Engineer: The target is methylated-DNA--protein-cysteine methyltransferase from Marinomonas.

Target sequence: MTNQPIDRFKSQVLLILSEIPKGECIAYGELAKLAGFPGYARQVGQLMKNLPKDTKLPWHRVVNAQRRISFAENTDGYLRQKERLEQEGWLIVGTRLTNHTPPSRQKPEQSQ

Starting nanobody: QVQLVESGGGLVQPGGSLRLSCAASGFRLLFSVSTWVRQAPGKGPEWIADIVGGNTSYRDDSTKGRFTISRDNAKNTLYLQMTSLKPEDTALYYCTARRLYVSPYGGPSEYRGPGTQVTVSS

This is the structural model for those sequences.
């Protein structure tokens, strides 16, 4: 019995993607980690790009580790993702997703 | 509201076994980094094992040989199966969970339960 890692990778990523709640986001690398494939952030991004154009899956809820839209500002991809994120409660400044809630005091700094 | 509640601790003889449970409500453990930690009196907290997605990690080979972390997604419950218990394993055992989603409205991303006591008497 042979399991193909790429088949399991795709199925797990799509499962997690389908379960991201409205108004919430996850980074590509964290999605890969939840799928059981830590270090596969680029492959998650590639899978998102290969989704059918009419997909109902919430690809717009996946962002980079800096909480930014990965598309360059004012490209079609950027505009589509920005619009969907704004409809779900995010404020977008440039490419960055920002909160409505005042920033909490954060002594430890998140890295990459 | 998010809540983590541990159970299954108690008094056990050396060499014995216990299964600890951590029942979660208010979010799904499947979409978090879920961890068992223990703390003996007068000591700092000691990370034991975590599970994220389908992957498990353990503090060291000795821990991996005696302890098994697992998760039941249908019951939204994290487990720690402990065997070959030693007096040195006496501690308060608690679970933590760090959800990996972020929200525009804030809120804590990491939660911890009150713990369950394990006492291994010689």
């Amino acid at each position: 019995m042979t399991n193909q890692p790429i088949d399991r990778f795709k199925s797990q990523v799509l499962l997690i993607l389908s379960e991201i709640p409205k108004g919430e986001c996850i980074a590509y690398g964290e999605l890969a980690k939840l799928a059981g494939f830590p270090g596969y952030a680029r492959q998650v991004g590639q899978l998102m790009k290969n989704l059918p154009k009419d997909t109902k899956l919430p690809w717009h809820r996946v962002v980079n580790a800096q909480r930014r839209i990965s598309f360059a500002e004012n490209t079609d991809g950027y505009l589509r993702q920005k619009e969907r994120l704004e409809q779900e409660g995010w404020l977008i400044v440039g490419t960055r997703l920002t909160n409505h809630t005042p920033p909490s005091r954060q002594k430890p700094e998140q890295s990459q | 509201q998010v809540q983590l509640v541990e159970s299954g601790g108690g008094l056990v003889q050396p060499g014995g076994s216990l299964r600890l449970s951590c029942a979660a409500s208010g979010f799904r453990l499947l979409f978090s980094v879920s961890t068992w930690v223990r703390q003996a009196p007068g000591k700092g907290p000691e990370w034991i094992a975590d599970i994220v997605g389908g992957n498990t990690s353990y503090r060291d080979d000795s821990t991996k040989g005696r302890f098994t972390i697992s998760r039941d997604n249908a019951k939204n419950t994290l487990y720690l199966q402990m065997t070959s218990l030693k007096p040195e394993d006496t501690a308060l055992y608690y679970c933590t969970a760090r959800r990996l989603y972020v929200s525009p409205y804030g809120g804590p991303s990491e939660y911890r339960g009150p713990g369950t006591q394990v006492t291994v008497s010689s």

Analyst: Every structure and binding outcome here is computed rather than measured.

Engineer: The first step is Y105N, in the binder's CDR3. What happens?

Analyst: Predicted binding is about the same, so the starting sequence remains the working design. Tyrosine rests against target H100, while asparagine finds no steady partner, suggesting that this ring contact contributes little.

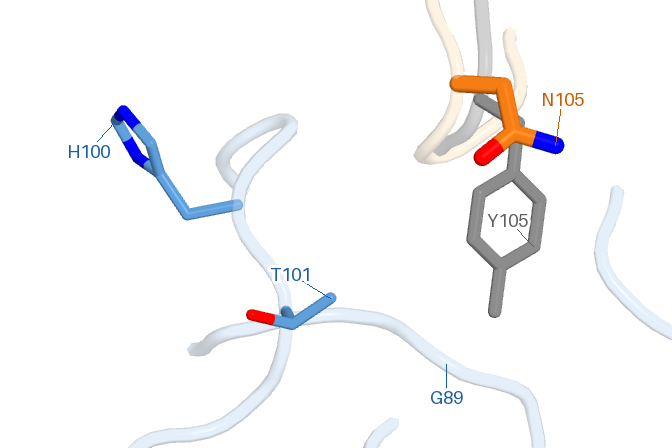
Y105N near target G89, H100 and T101, with the old side chain gray, the new one orange and target residues blue. Here and below, any dashes link polar atoms that lie close in one sampled model; the text counts only contacts that most of the models share.

Engineer: What about V52L, in CDR2?

Analyst: It is computed to be neutral and is not kept. Valine sits against target K33, whereas leucine only grazes L34. A like-charge pairing of binder R98 with target K33 disappears, but so does binder L100's packing with target E30, perhaps offsetting that relief.

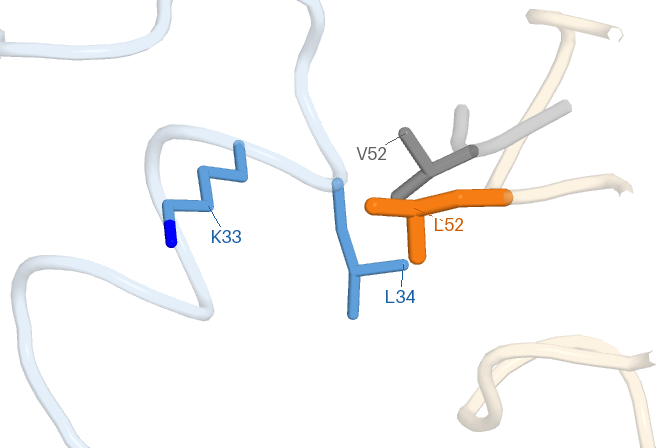
V52L beside target K33 and L34.

Engineer: And S103N, in CDR3?

Analyst: Predicted binding hardly moves, and serine stays. Both small polar residues merely brush target G23, E24, W90 and N99.

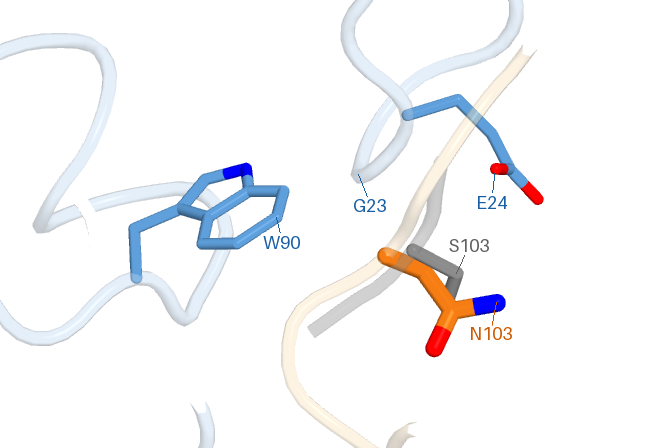
S103N with target G23, E24 and W90.

Engineer: How does V52I/V102S, spanning CDR2 and CDR3, fare?

Analyst: The pair is computed to be neutral and is dropped. Isoleucine preserves the contact with target K33. Serine loses valine's packing against target C25 and W90 but keeps the backbone hydrogen bond to C25, which needs no side-chain atoms.

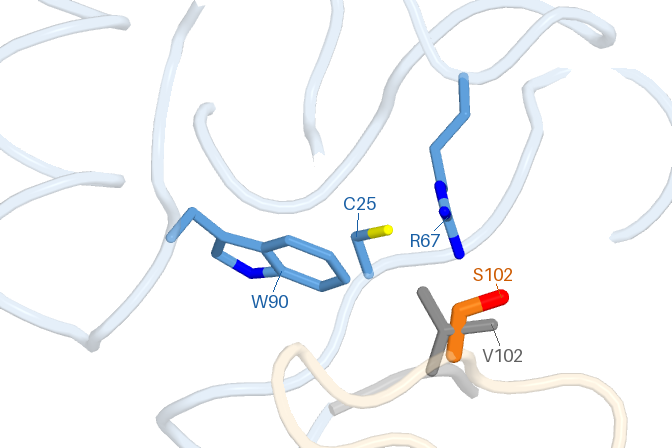
V102S near target C25, R67 and W90.

Engineer: What does G53D do in CDR2?

Analyst: It is predicted to destabilize the complex greatly, so glycine stays. Glycine lightly touches target L34; with aspartate, the binder cannot be placed reliably. There may be too little room for a side chain.

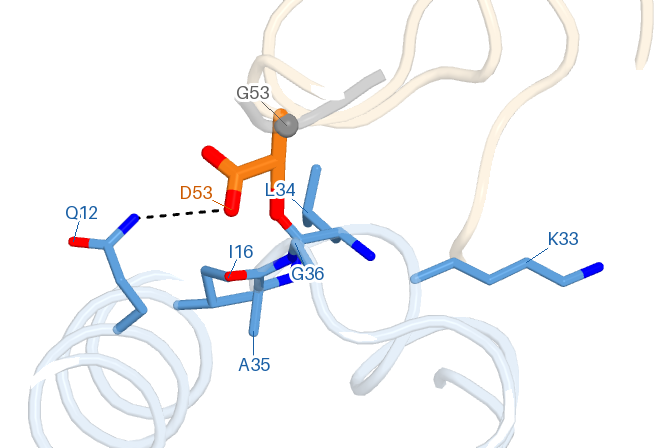
G53D among target K33, L34, A35 and G36.

Engineer: And G106V, in CDR3?

Analyst: Predicted binding is essentially unchanged, and the working design stands. Valine loses glycine's faint contact with target N99, which seems dispensable.

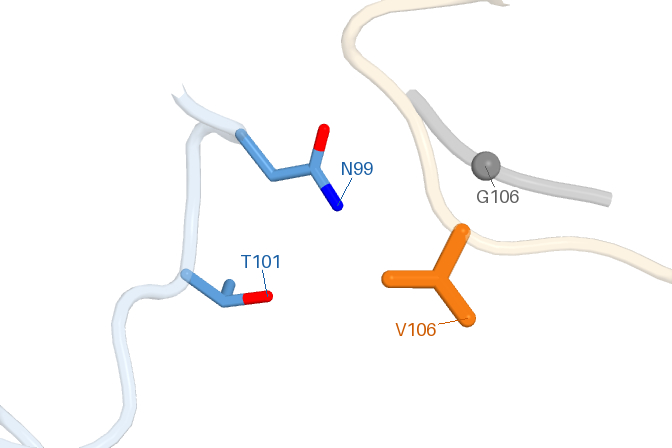
G106V near target N99 and T101.

Engineer: What comes of Y105H?

Analyst: This mutation is computed to be neutral and is left out. The smaller ring only skims target H100, again suggesting that tyrosine's packing there matters little.

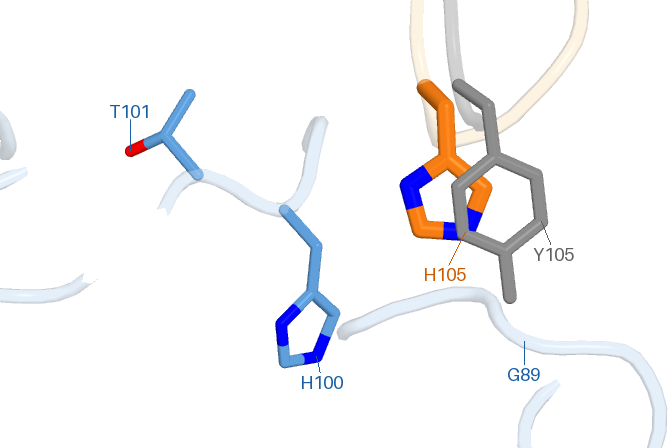
Y105H with target G89, H100 and T101.

Engineer: How about P104A, in CDR3?

Analyst: It is predicted to stabilize the complex and enters the working design. Alanine retains proline's packing against target G89 and W90 and adds a backbone hydrogen bond with G23. Proline has no amide hydrogen to donate, so supplying one plausibly explains the gain.

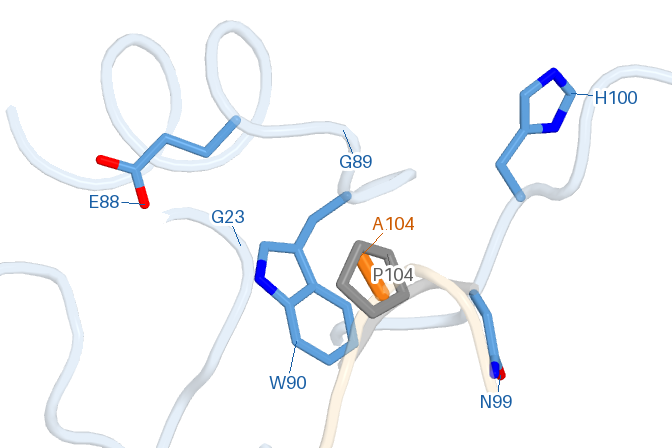
P104A beside target G23, G89 and W90.

Engineer: What follows from F31Q/Y101R, in CDR1 and CDR3?

Analyst: Predicted binding stays level, and neither is adopted. Phenylalanine's packing against target I16 and E19 gives way to glutamine's light contact with E19 and L34. Tyrosine lies against target P21, E24 and I26; arginine lies along I20, P21 and I26 and forms a salt bridge with E24. Gains and losses may cancel.

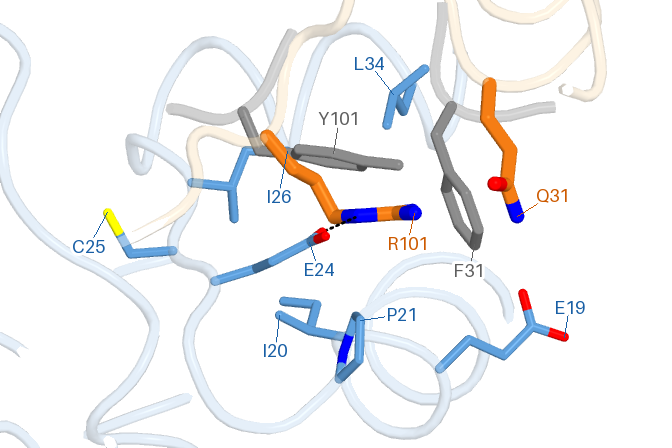
F31Q/Y101R among target E19, I20, P21, E24, I26 and L34.

Engineer: And V102H/S103V, both in CDR3?

Analyst: The pair is computed to be unfavorable and is discarded. Histidine keeps the backbone bond to target C25 and the contact with R67, but trades packing against W90 for C25. The new valine presses on target E24, while binder R99 loses its salt bridge to that residue. Binder F31 shifts from target I16 to L34, binder Y101 leaves target P21, and binder Y105 gains target P102. The losses may dominate, but neither mutation can be blamed alone.

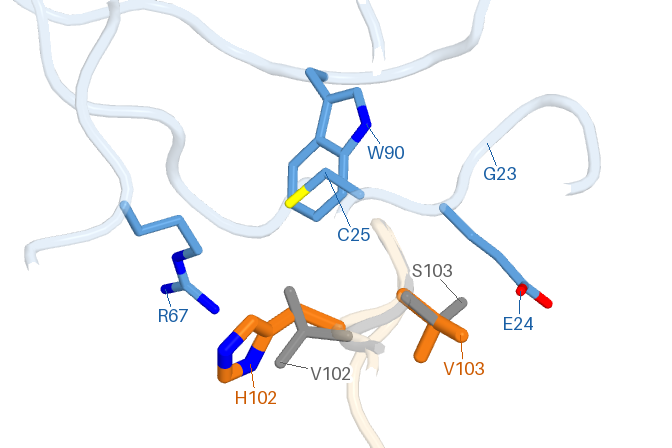
V102H/S103V with target E24, C25, R67 and W90.

Engineer: What does S103Q give?

Analyst: Predicted binding is weaker, so serine remains. Serine sits lightly beside target G23, E24, W90 and N99, and glutamine yields no trustworthy arrangement. Since asparagine is tolerated in an earlier step, the extra length may be the difficulty.

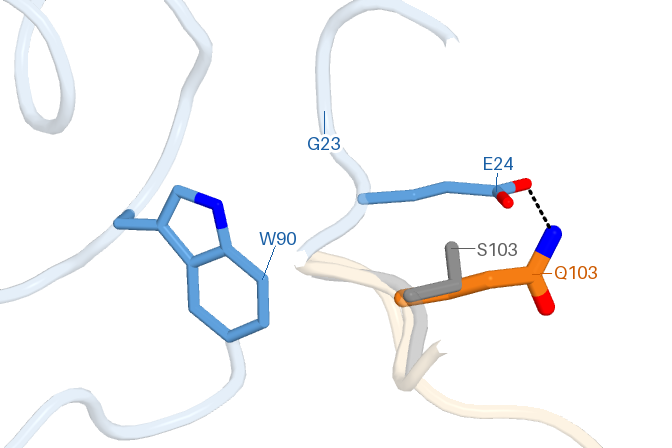
S103Q near target G23, E24 and W90.

Engineer: What about Y101R alone?

Analyst: It is predicted to destabilize the complex severely and is rejected. Tyrosine covers target P21, E24 and I26, but the arginine variant has no dependable binding geometry. The contacts do not explain why the same arginine is tolerated alongside F31Q.

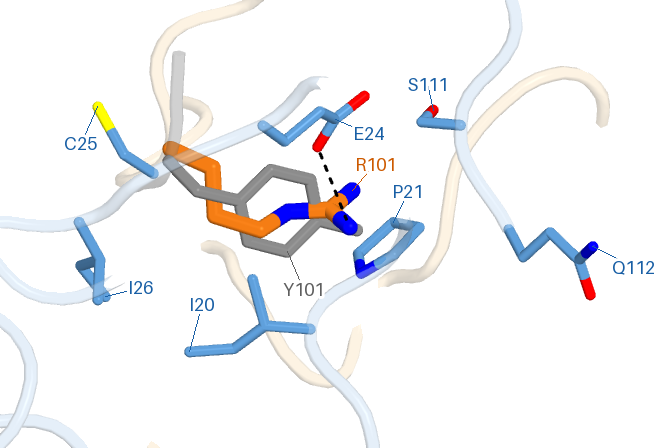
Y101R beside target I20, P21, E24 and I26.

Engineer: How does V102Y/S103N turn out?

Analyst: Predicted binding weakens, and the working design is unchanged. The new contacts are too uncertain to read. Tyrosine may be too bulky for valine's place against target R67 and W90, though S103N's neutral result predates P104A, so either could contribute.

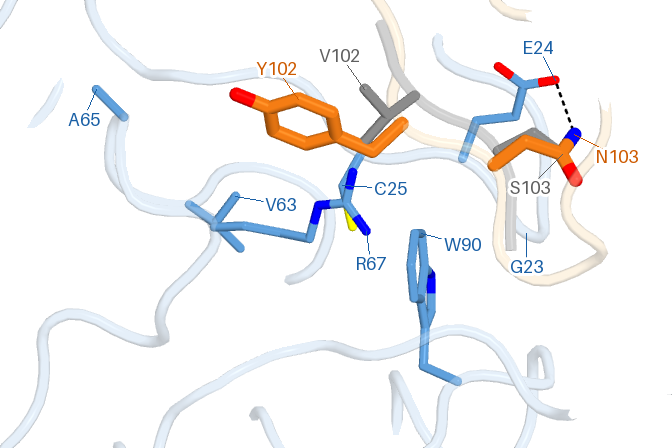
V102Y/S103N among target G23, E24, C25, R67 and W90.

Engineer: And G53L/R99Q, in CDR2 and CDR3?

Analyst: This step is computed to be highly unfavorable and is not retained. No reliable placement emerges. Leucine may crowd the spot where glycine brushes target K33, L34 and G36, and glutamine lacks the charge for arginine's salt bridge with target E24. Their shares cannot be separated.

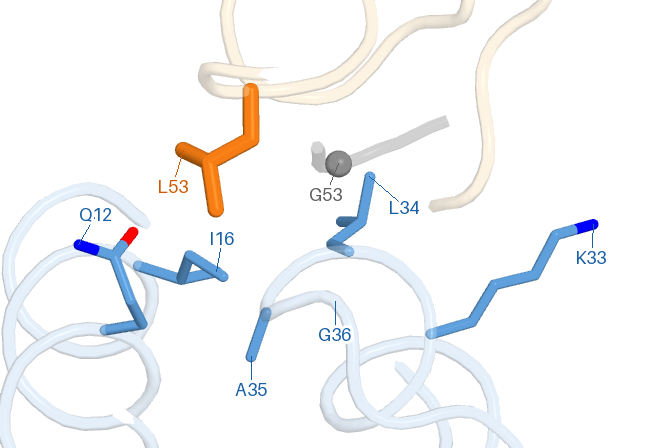
G53L near target K33, L34 and G36.

Engineer: What is the effect of L100I, in CDR3?

Analyst: It is predicted to destabilize the complex, so leucine stays. Both isomers contact target E30 and L34; isoleucine also reaches I26, and binder S103 gains a backbone hydrogen bond to target E24. These added contacts leave the decline unexplained, though branching near the backbone might strain the loop.

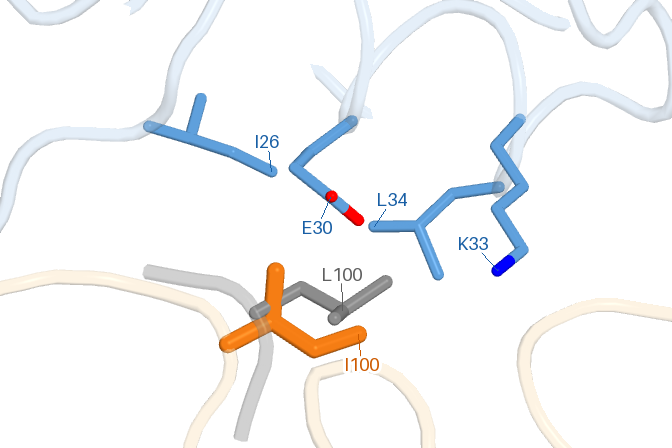
L100I with target I26, E30, K33 and L34.

Engineer: And S103F?

Analyst: Predicted binding is far weaker, and the mutation is dropped. Serine's light contacts around target E24 and W90 give way to a complex that cannot be modelled with confidence. Together with the asparagine and glutamine results, this suggests a size limit.

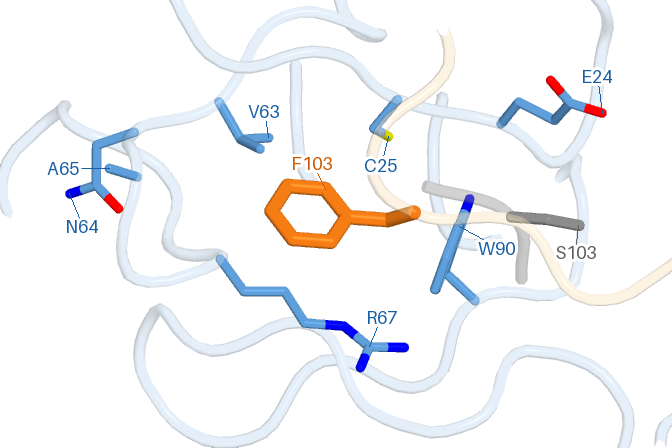
S103F beside target E24, C25, R67 and W90.

Engineer: What happens with N55I, in CDR2?

Analyst: Predicted binding is stronger, and the mutation joins P104A in the working design. Asparagine hydrogen-bonds to the backbone of target G36, whereas isoleucine nestles against G36 and P38. Covering the nonpolar proline ring may be worth more than a hydrogen bond that water can replace.

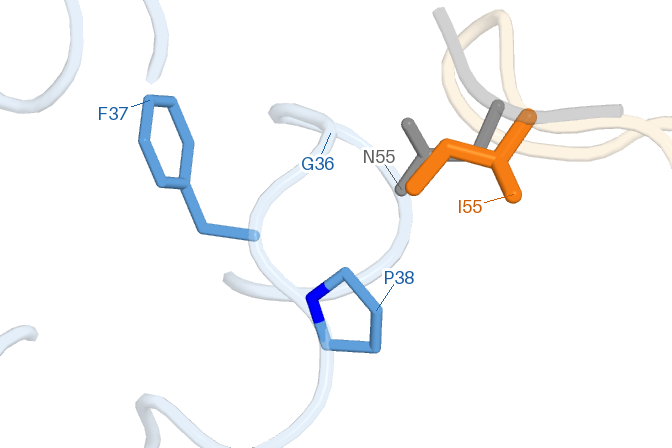
N55I near target G36, F37 and P38.

Engineer: How about L30I/Y101L, in CDR1 and CDR3?

Analyst: The pair is computed to be highly favorable, and both are carried forward. Binder residue 30 stays peripheral, grazing target I16 and E19 as well as L34. Leucine at 101 keeps tyrosine's contacts with target E24 and I26 but exchanges P21 for I20. Binder F31 also gains target I20, and binder S103 makes a backbone hydrogen bond to target N99. A closer hydrophobic fit around target I20 may be responsible, although neither mutation is seen alone.

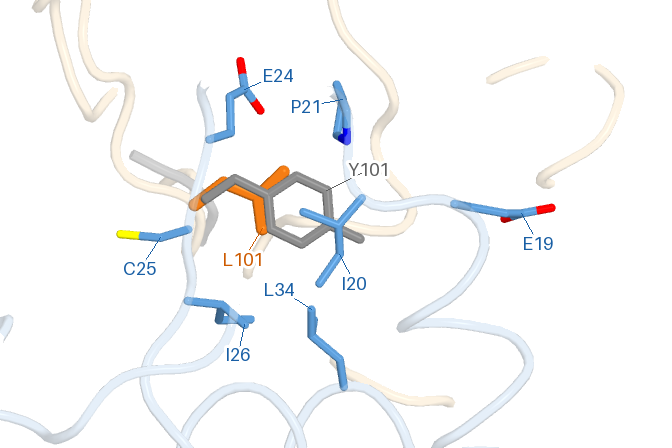
Y101L among target I20, P21, E24 and I26.

Engineer: Which design is best overall?

Analyst: It is L30I/N55I/Y101L/P104A, with a confidently modelled interface and far stronger predicted binding than the start.

Final sequence: QVQLVESGGGLVQPGGSLRLSCAASGFRLIFSVSTWVRQAPGKGPEWIADIVGGITSYRDDSTKGRFTISRDNAKNTLYLQMTSLKPEDTALYYCTARRLLVSAYGGPSEYRGPGTQVTVSS

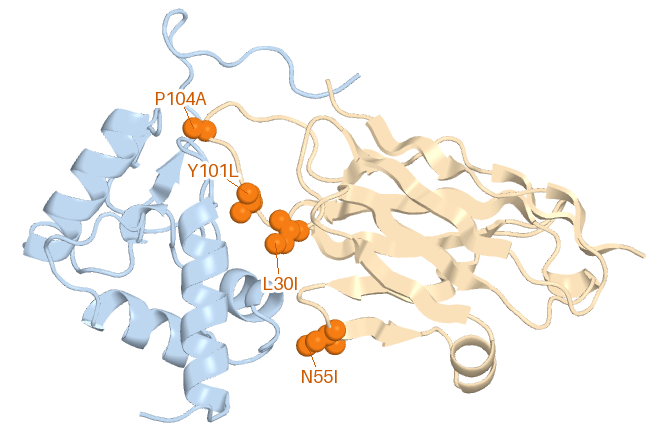
The whole final complex, with the target pale blue, the binder pale orange and the L30I/N55I/Y101L/P104A side chains as orange spheres.

Engineer: What does this target want from a binder?

Analyst: The predictions favor hydrophobic packing: binder F31 against target I16, E19 and I20, binder L100 against target E30 and L34, and binder I55 against target G36 and P38. They also favor leucine at binder 101, covering target I20 and I26, in combination with isoleucine at binder 30.

CDR3 supplies backbone hydrogen bonds from V102 to target C25 and from A104 to target G23, with both compact side chains against target W90. Binder arginines 28 and 99 complement target E19 and E24, respectively. Binder positions 52, 105 and 106 tolerate the substitutions tried.

Elsewhere on the binder, the predictions favor glycine at 53 and a small polar residue at 103. They argue against proline at 104, isoleucine at 100, glutamine or phenylalanine at 103, and arginine at 101 as a lone mutation. Rings at 102 and loss of the charge at 99 also look risky, though that evidence comes only from paired mutations.